User: The target is a DUF2591 domain-containing protein from Gammaproteobacteria.

Target sequence: MSEFVEVKTADLVGKALDYATAKAAGIPMFEMGESWPGNAAVTEATKVNPAVICDLKRGLYLEASLRSVPWSPSTDWGQGGPLIEKHAVTLTPFAINFGGAPSYWLVQPWDQQGLAVDGPTALVAACRAIVASVLGETVSVPKELLS

Starting minibinder: SLEKQIRFFISLMRALARIAGLLAEELEKHAKSGKGPLTEKERKSVEDHLRKLAPHAKQAVRVAKKIAAN

The two are predicted to dock like this:
Amino acid sequence: MSEFVEVKTADLVGKALDYATAKAAGIPMFEMGESWPGNAAVTEATKVNPAVICDLKRGLYLEASLRSVPWSPSTDWGQGGPLIEKHAVTLTPFAINFGGAPSYWLVQPWDQQGLAVDGPTALVAACRAIVASVLGETVSVPKELLS
Amino acid sequence: SLEKQIRFFISLMRALARIAGLLAEELEKHAKSGKGPLTEKERKSVEDHLRKLAPHAKQAVRVAKKIAAN
């Protein structure tokens, strides 16, 4: 269950990126094997503040007051937008597909005190930049999230 | 903070290289497609892409100067 692998922050996508983003945001996390619906520790921890539940079979969930929604800041603006504001990054779009809409992004910390990163969407690149700023160039993630 | 400046410089250079490489890949796909020369719209898009890269290249120079001053 607790098999972790090191991944370059610049390569993070999907569930692995969302996992790392919660870790970088300092959101309490509970992993598979700690139980969830009905777990007293999870229930107590989520009465006031939300937590991210890492269910390696079902994915990532944001849990608060017995309510649960998928945790996906790299694809959900409602979850990723507040993180962009808190971490104060710049977003620069590029239209690399001739004549098309923006399709690639450069993201930088506003004060240049972290790492510049890039990615195929604004949220992916922003989450990568936030992870890089807090956790560095590599991050340890559960192996199951890489598929 | 010299280490932070160097790390930022490296990360910026790597990101810019990937972005420039993606443009090169799109140009290569076009050349292989047999569609002929770029249309005016496509040419403008390439020009706009390069124009947006220039400020970031200047940023990299400024960061490099800060590194050299330490």

Expert: All structures and outcomes here are computed, and none is confirmed by experiment.

User: The binder's Arg18 forms a salt bridge with target Asp118, and its loop residue Leu38 touches target Phe98. Do the replacements Arg18Gln and Leu38Lys improve or worsen binding?

Expert: They are predicted to worsen it. Gln18 touches target Tyr104 and Asp118 but cannot pair charges, while Lys38 makes no lasting contact. Either loss could be responsible.

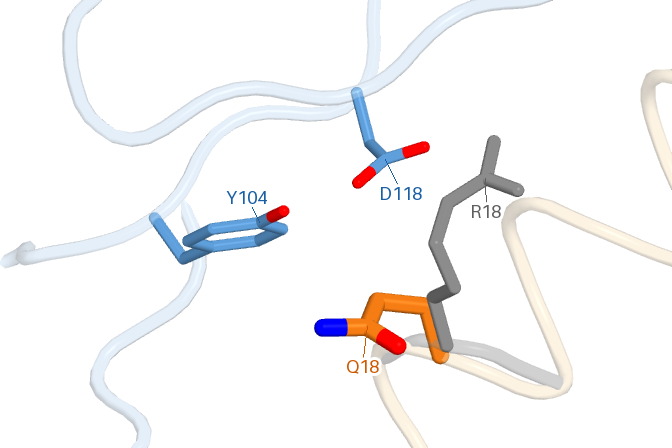
Arg18Gln beside target Tyr104 and Asp118, with the old side chain gray, the new orange and target residues blue. These views use one predicted model apiece and draw its polar contacts as dashes; only those that persist from model to model count as bonds in the text.

User: In the binder's first helix, Leu12 touches target Ala116, and Ile19 meets target Phe94, Tyr104 and Leu106. What's the likely effect of Leu12Ile with Ile19Thr?

Expert: Likely a large loss in binding, with no reliable placement of the binder. Small, polar threonine may suit that hydrophobic patch poorly, though Ile12 could contribute.

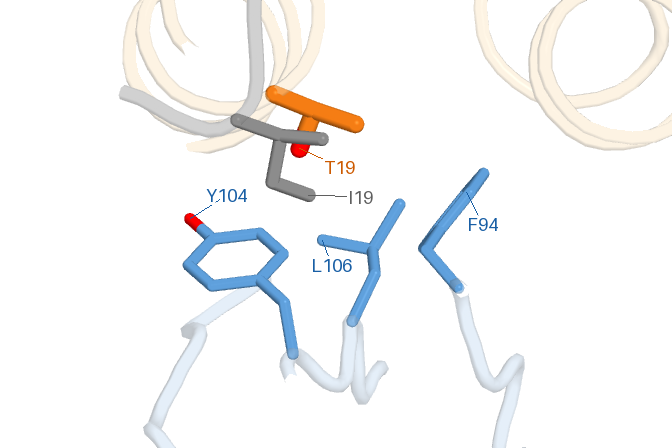
Ile19Thr with target Phe94, Tyr104 and Leu106.

User: Binder Phe8 rests against target Gln112, Leu115 and Ala116. Does binding survive Phe8Gln with Leu38Asn intact?

Expert: No, it weakens in the prediction. Gln8 shifts toward target Gln113 and Gly114 and hydrogen-bonds to the Gln112 backbone. Asn38 lets go of target Phe98. Losing hydrophobic contact at either site may explain it.

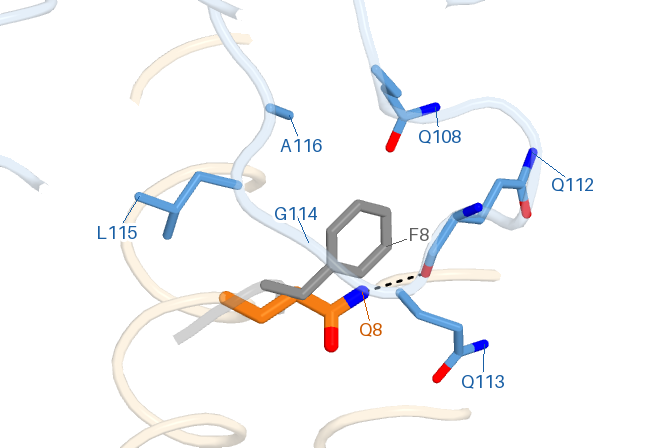
Phe8Gln with target Gln112, Gln113, Gly114, Leu115 and Ala116.

User: Binder Arg7 grazes target Leu115 and Glu137, and Ala15 touches target Asp118. Will the target be bound less tightly after Arg7Glu and Ala15Val?

Expert: No, about equally tightly, as modelled. Val15 adds contact with target Leu106 and Val117, perhaps offsetting Glu7's like charge near target Glu137.

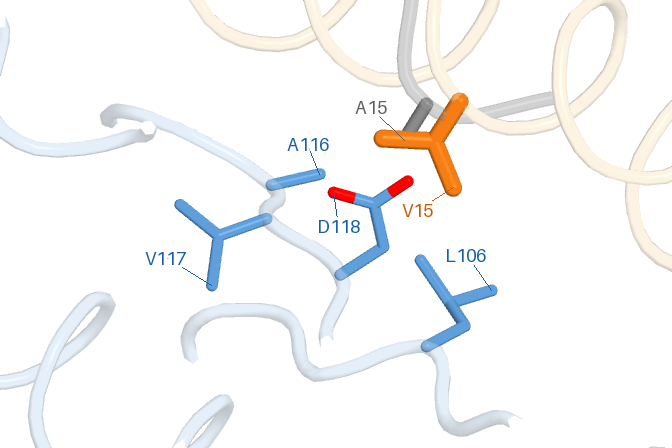
Ala15Val with target Leu106, Val117 and Asp118.

User: In the binder's second helix, Ser45 and Lys52 hydrogen-bond to the target backbone at Gly99 and Pro93, and touch Phe98 and Phe94, respectively. Do Ser45Trp and Lys52Phe make it bind better?

Expert: No, it is predicted to bind worse. Trp45 spreads along the target loop from Ala95 to Gly99, but Phe52 loses the hydrogen bond and only skims Phe94. The added bulk may fit poorly at either position.

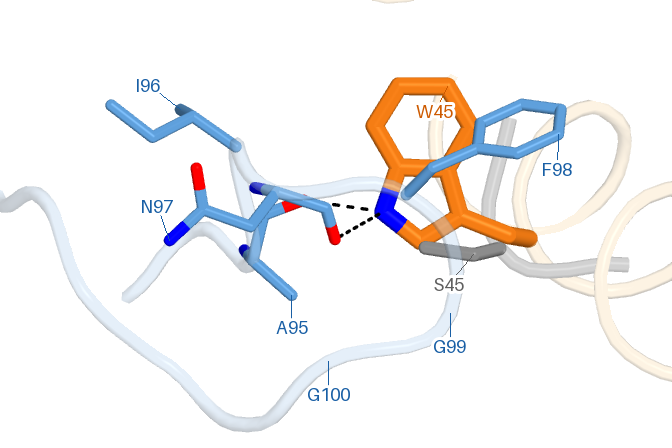
Ser45Trp along the target loop from Ala95 to Gly100.

User: Is the Phe8Tyr variant, changing the ring beside target Gln112, Leu115 and Ala116, better, worse or the same as the parent sequence?

Expert: About the same in predicted binding. Tyr8 stays against target Gln112 and hydrogen-bonds to target Gln108, while binder Gln59 switches its bond from Gln108 to Gln112. This looks like an even exchange.

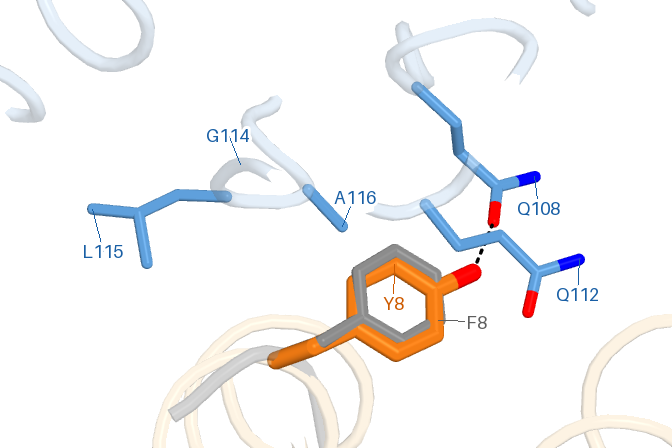
Phe8Tyr with target Gln108 and Gln112.

User: Binder Leu27 contacts target Phe98, and Leu53 contacts target Phe94. Do Leu27Ile and Leu53Val improve or worsen binding?

Expert: Neither; the prediction looks neutral. Both keep their aromatic partners, suggesting that hydrophobic character matters more here than exact shape.

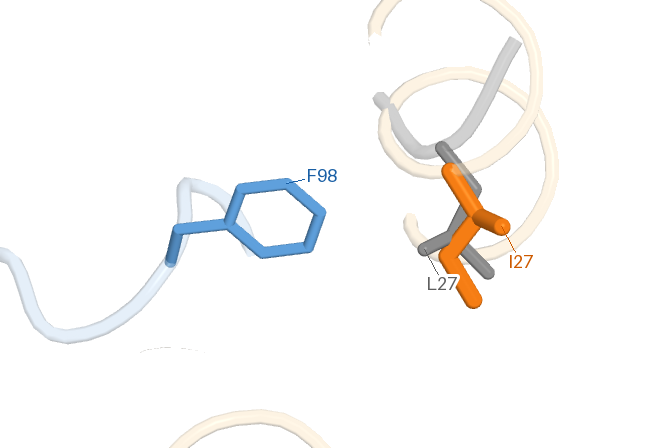
Leu27Ile beside target Phe98.

User: What's the likely effect of Phe8Trp and Leu38Arg, at the binder's contacts with target Gln112, Leu115 and Ala116, and with Phe98?

Expert: Likely a large loss in binding. Trp8 touches target Gln112 and bonds to Gln108, much as tyrosine does, while Arg38 leaves Phe98. Every Leu38 replacement so far accompanies a loss, which casts suspicion there, though tryptophan's bulk could also hurt.

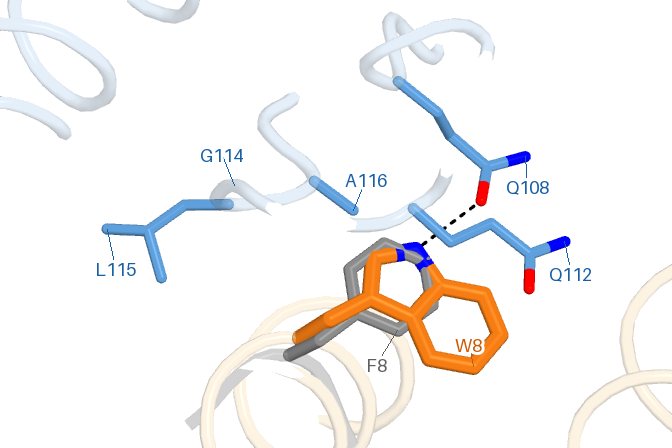
Phe8Trp with target Gln108 and Gln112.

User: In the binder's second helix, Pro55 has no stable target contact, and Val63 brushes target Gln112. Does binding survive Pro55Lys and Val63Ile intact?

Expert: Yes, and it is predicted to improve, so this variant becomes the parent sequence. Neither position gains contact, although binder Leu12 now reaches target Leu106 and Ser45 bonds to the target Ala95 backbone. Removing a proline may steady the helix, but the two effects cannot be separated.

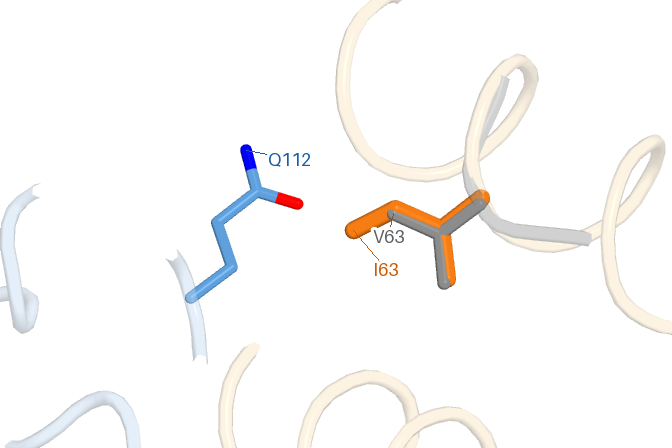
Val63Ile near target Gln112.

User: Binder Ala15 sits against target Asp118. Will the target be bound less tightly after Ala15Ser?

Expert: No, about equally tightly in the model. Ser15 adds a hydrogen bond to Asp118, which may only repay the cost of drawing these polar groups out of water.

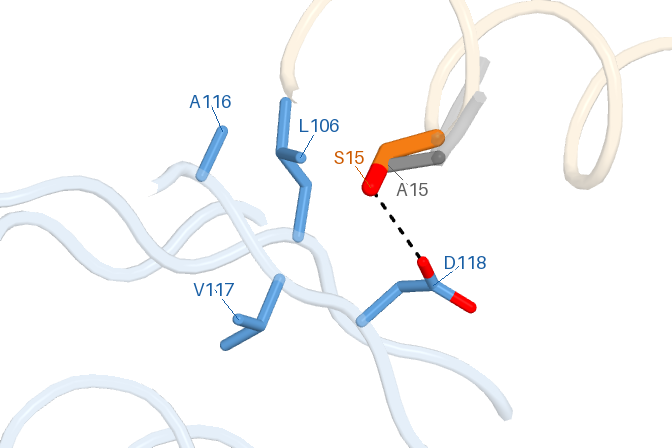
Ala15Ser with target Asp118 and neighboring Leu106, Ala116 and Val117.

User: Binder His49 lies against target Phe94 and Ile96. Does His49Val make it bind better?

Expert: Yes, predicted binding goes up, and Val49 joins the parent sequence. It touches only Ile96, so extra contact is not the explanation. A nonpolar side chain may suit this greasy surface better than polar histidine.

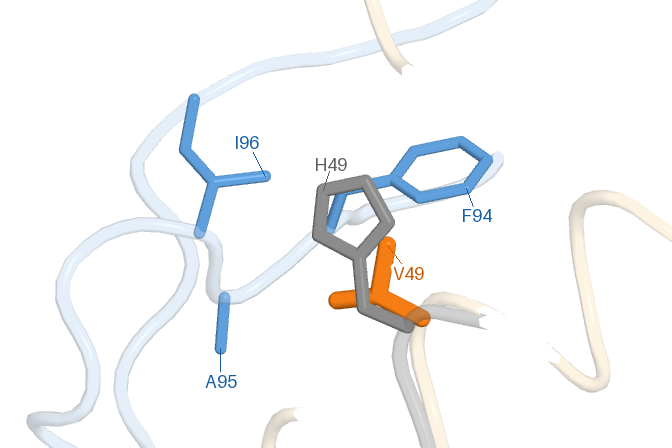
His49Val with target Phe94, Ala95 and Ile96.

User: In this parent sequence, binder Arg7 and Arg18 form salt bridges with target Glu137 and Asp118. Is the variant with Arg7Asn and Arg18Ala better, worse or the same?

Expert: Worse, by prediction. Both bridges vanish, leaving faint contacts, and binder Leu12 loses target Leu106 and Ala116. Charge pairing probably helps hold the first helix in place.

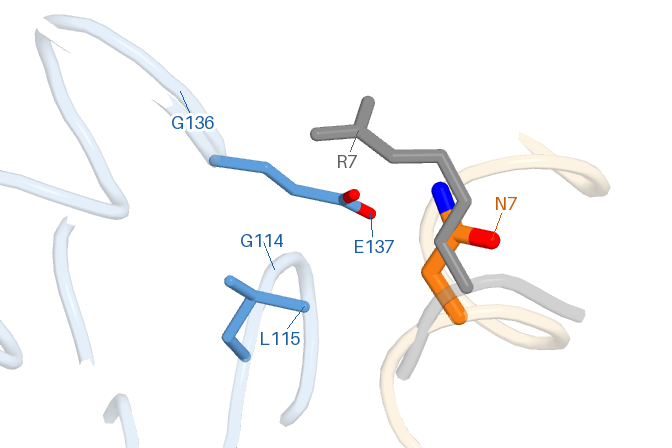
Arg7Asn with target Gly114, Leu115 and Glu137.

User: Binder Arg7 pairs with target Glu137, while Lys52 bonds to the target Pro93 backbone and touches Phe94. Do Arg7Asn and Lys52Trp improve or worsen binding?

Expert: They greatly worsen predicted binding. Asn7 gives up the bridge, and Trp52 covers target Thr92, Phe94 and Leu106 without the hydrogen bond. Binder Leu12 again loses its contacts. The large ring may disturb the fit, though Asn7 could share the blame.

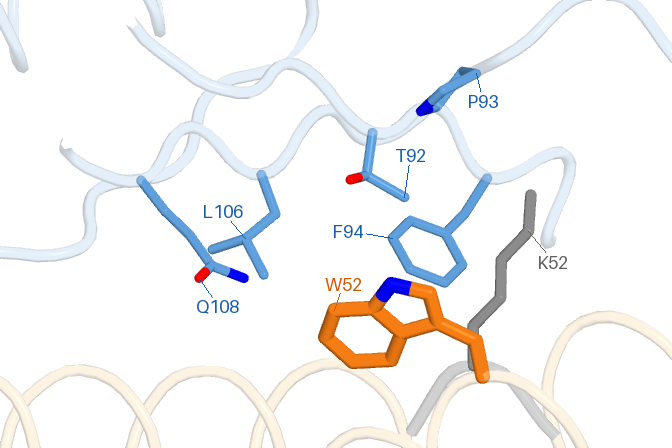
Lys52Trp with target Thr92, Pro93, Phe94 and Leu106.

User: Binder Phe8 now touches target Gln108 as well as Gln112, Leu115 and Ala116. What's the likely effect of Phe8Tyr with Lys52Met, replacing the lysine by target Pro93 and Phe94?

Expert: Likely no real change in binding. Tyr8 bonds to Gln108, and Met52 keeps Phe94 but loses the Pro93 bond. That bond therefore seems dispensable, and a slender, flexible chain may matter more.

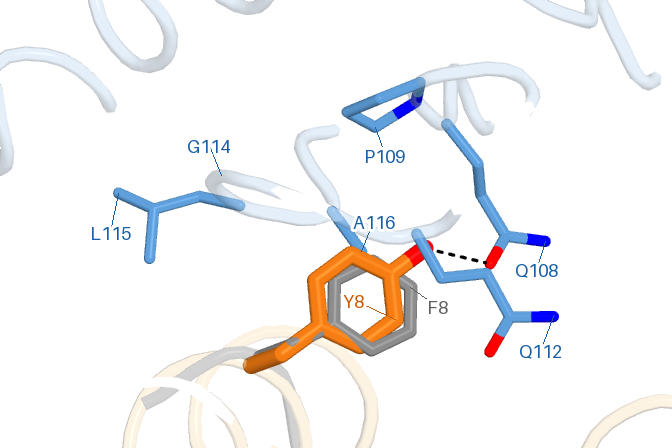
Phe8Tyr with target Gln108, Gln112, Leu115 and Ala116.

User: Binder Phe8 has those same partners, and Ile19 touches target Phe94 and Tyr104. Does binding survive Phe8Val and Ile19Leu intact?

Expert: Yes, essentially intact in the prediction. Val8 contacts only target Gly114, so the ring appears optional. Leu19 keeps both aromatic partners, probably because it preserves isoleucine's size and greasiness.

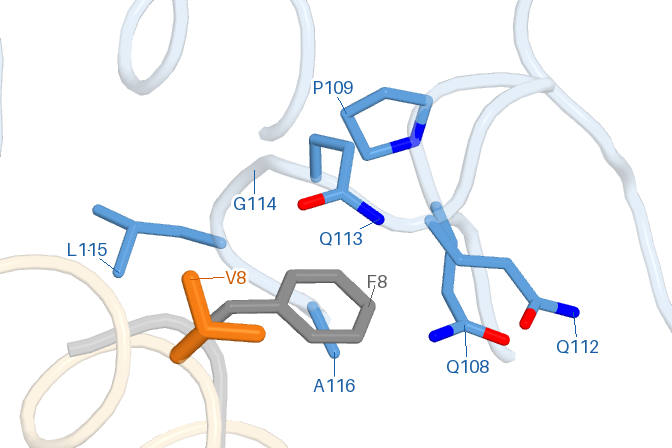
Phe8Val with target Gln108, Gln112, Gly114, Leu115 and Ala116.

User: Binder Glu26 touches target Phe98, and Val49 touches target Ile96. Will the target be bound less tightly after Glu26Arg and Val49Met?

Expert: No, about equally tightly, as computed. Arg26 keeps Phe98 despite the charge reversal. Met49 reaches target Phe94, Ala95, Ile96 and Phe98, suggesting that a longer nonpolar chain fits without adding much.

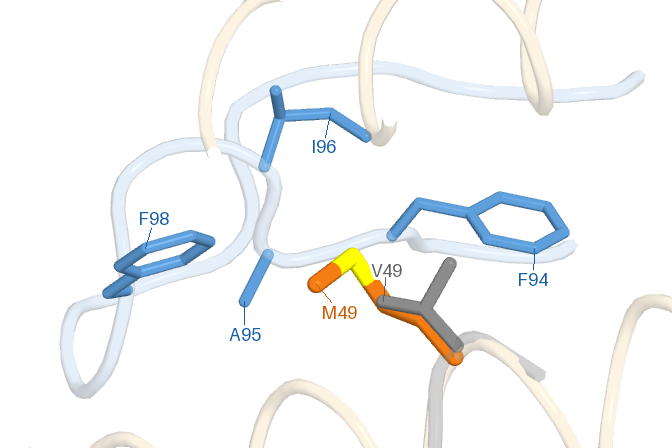
Val49Met with target Phe94, Ala95, Ile96 and Phe98.

User: Binder Leu12 contacts target Leu106 and Ala116, and Leu53 contacts target Phe94. Do Leu12Gln and Leu53Gln make it bind better?

Expert: No, it is expected to bind worse. Gln12 trades its nonpolar contacts for a hydrogen bond to target Gln108, and Gln53 scarcely reaches Phe94. Polar amides probably replace this hydrophobic packing poorly.

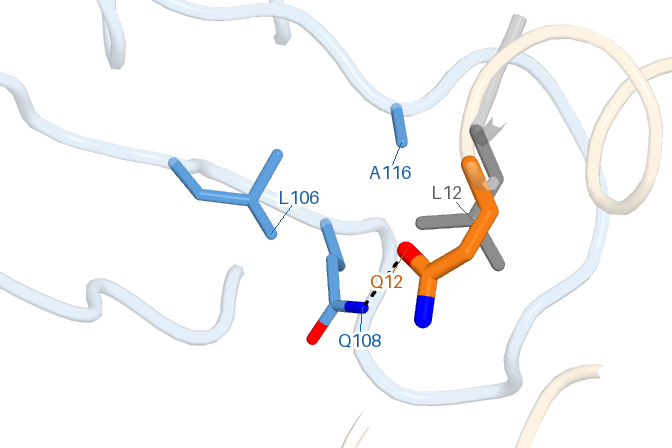
Leu12Gln with target Leu106, Gln108 and Ala116.

User: Which design is best overall?

Expert: The one carrying Pro55Lys, Val63Ile and His49Val. It is predicted to bind far better than the start, with a confidently modelled interface.

Final sequence: SLEKQIRFFISLMRALARIAGLLAEELEKHAKSGKGPLTEKERKSVEDVLRKLAKHAKQAVRIAKKIAAN

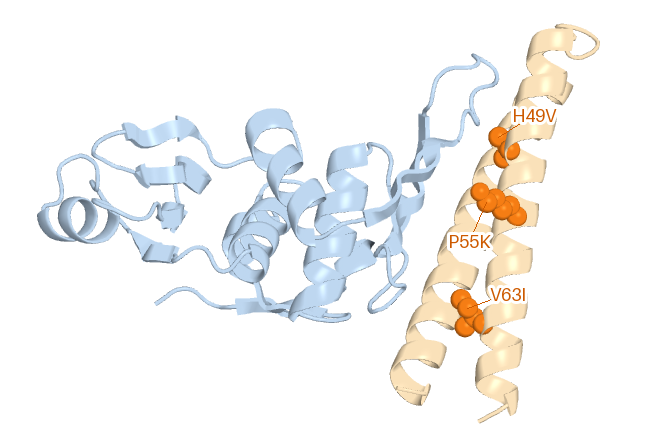
The final complex, with the target pale blue, the binder pale orange and changed side chains as orange spheres.

User: What does this target want from a binder?

Expert: The predictions favor hydrophobic coverage of its strands and adjoining loop. On the binder, that means leucine at 12 against target Leu106 and Ala116, isoleucine or leucine at 19 against target Phe94 and Tyr104, and nonpolar chains at 49 and 53 against target Ile96 and Phe94. Binder Leu27, Leu38 and Val46 surround target Phe98.

They also favor keeping binder Arg18 opposite target Asp118, and perhaps Arg7 opposite target Glu137, with lysine or methionine at 52 and the Lys55 and Ile63 pair in the second helix. Binder positions 8, 15 and 26 allow some variety.

They disfavor polar replacements at binder positions 12, 19, 38 and 53, and aromatic rings at 52, although each of these comes with a second change, leaving individual blame uncertain. Extra contacts or hydrogen bonds alone do not reliably improve predicted binding.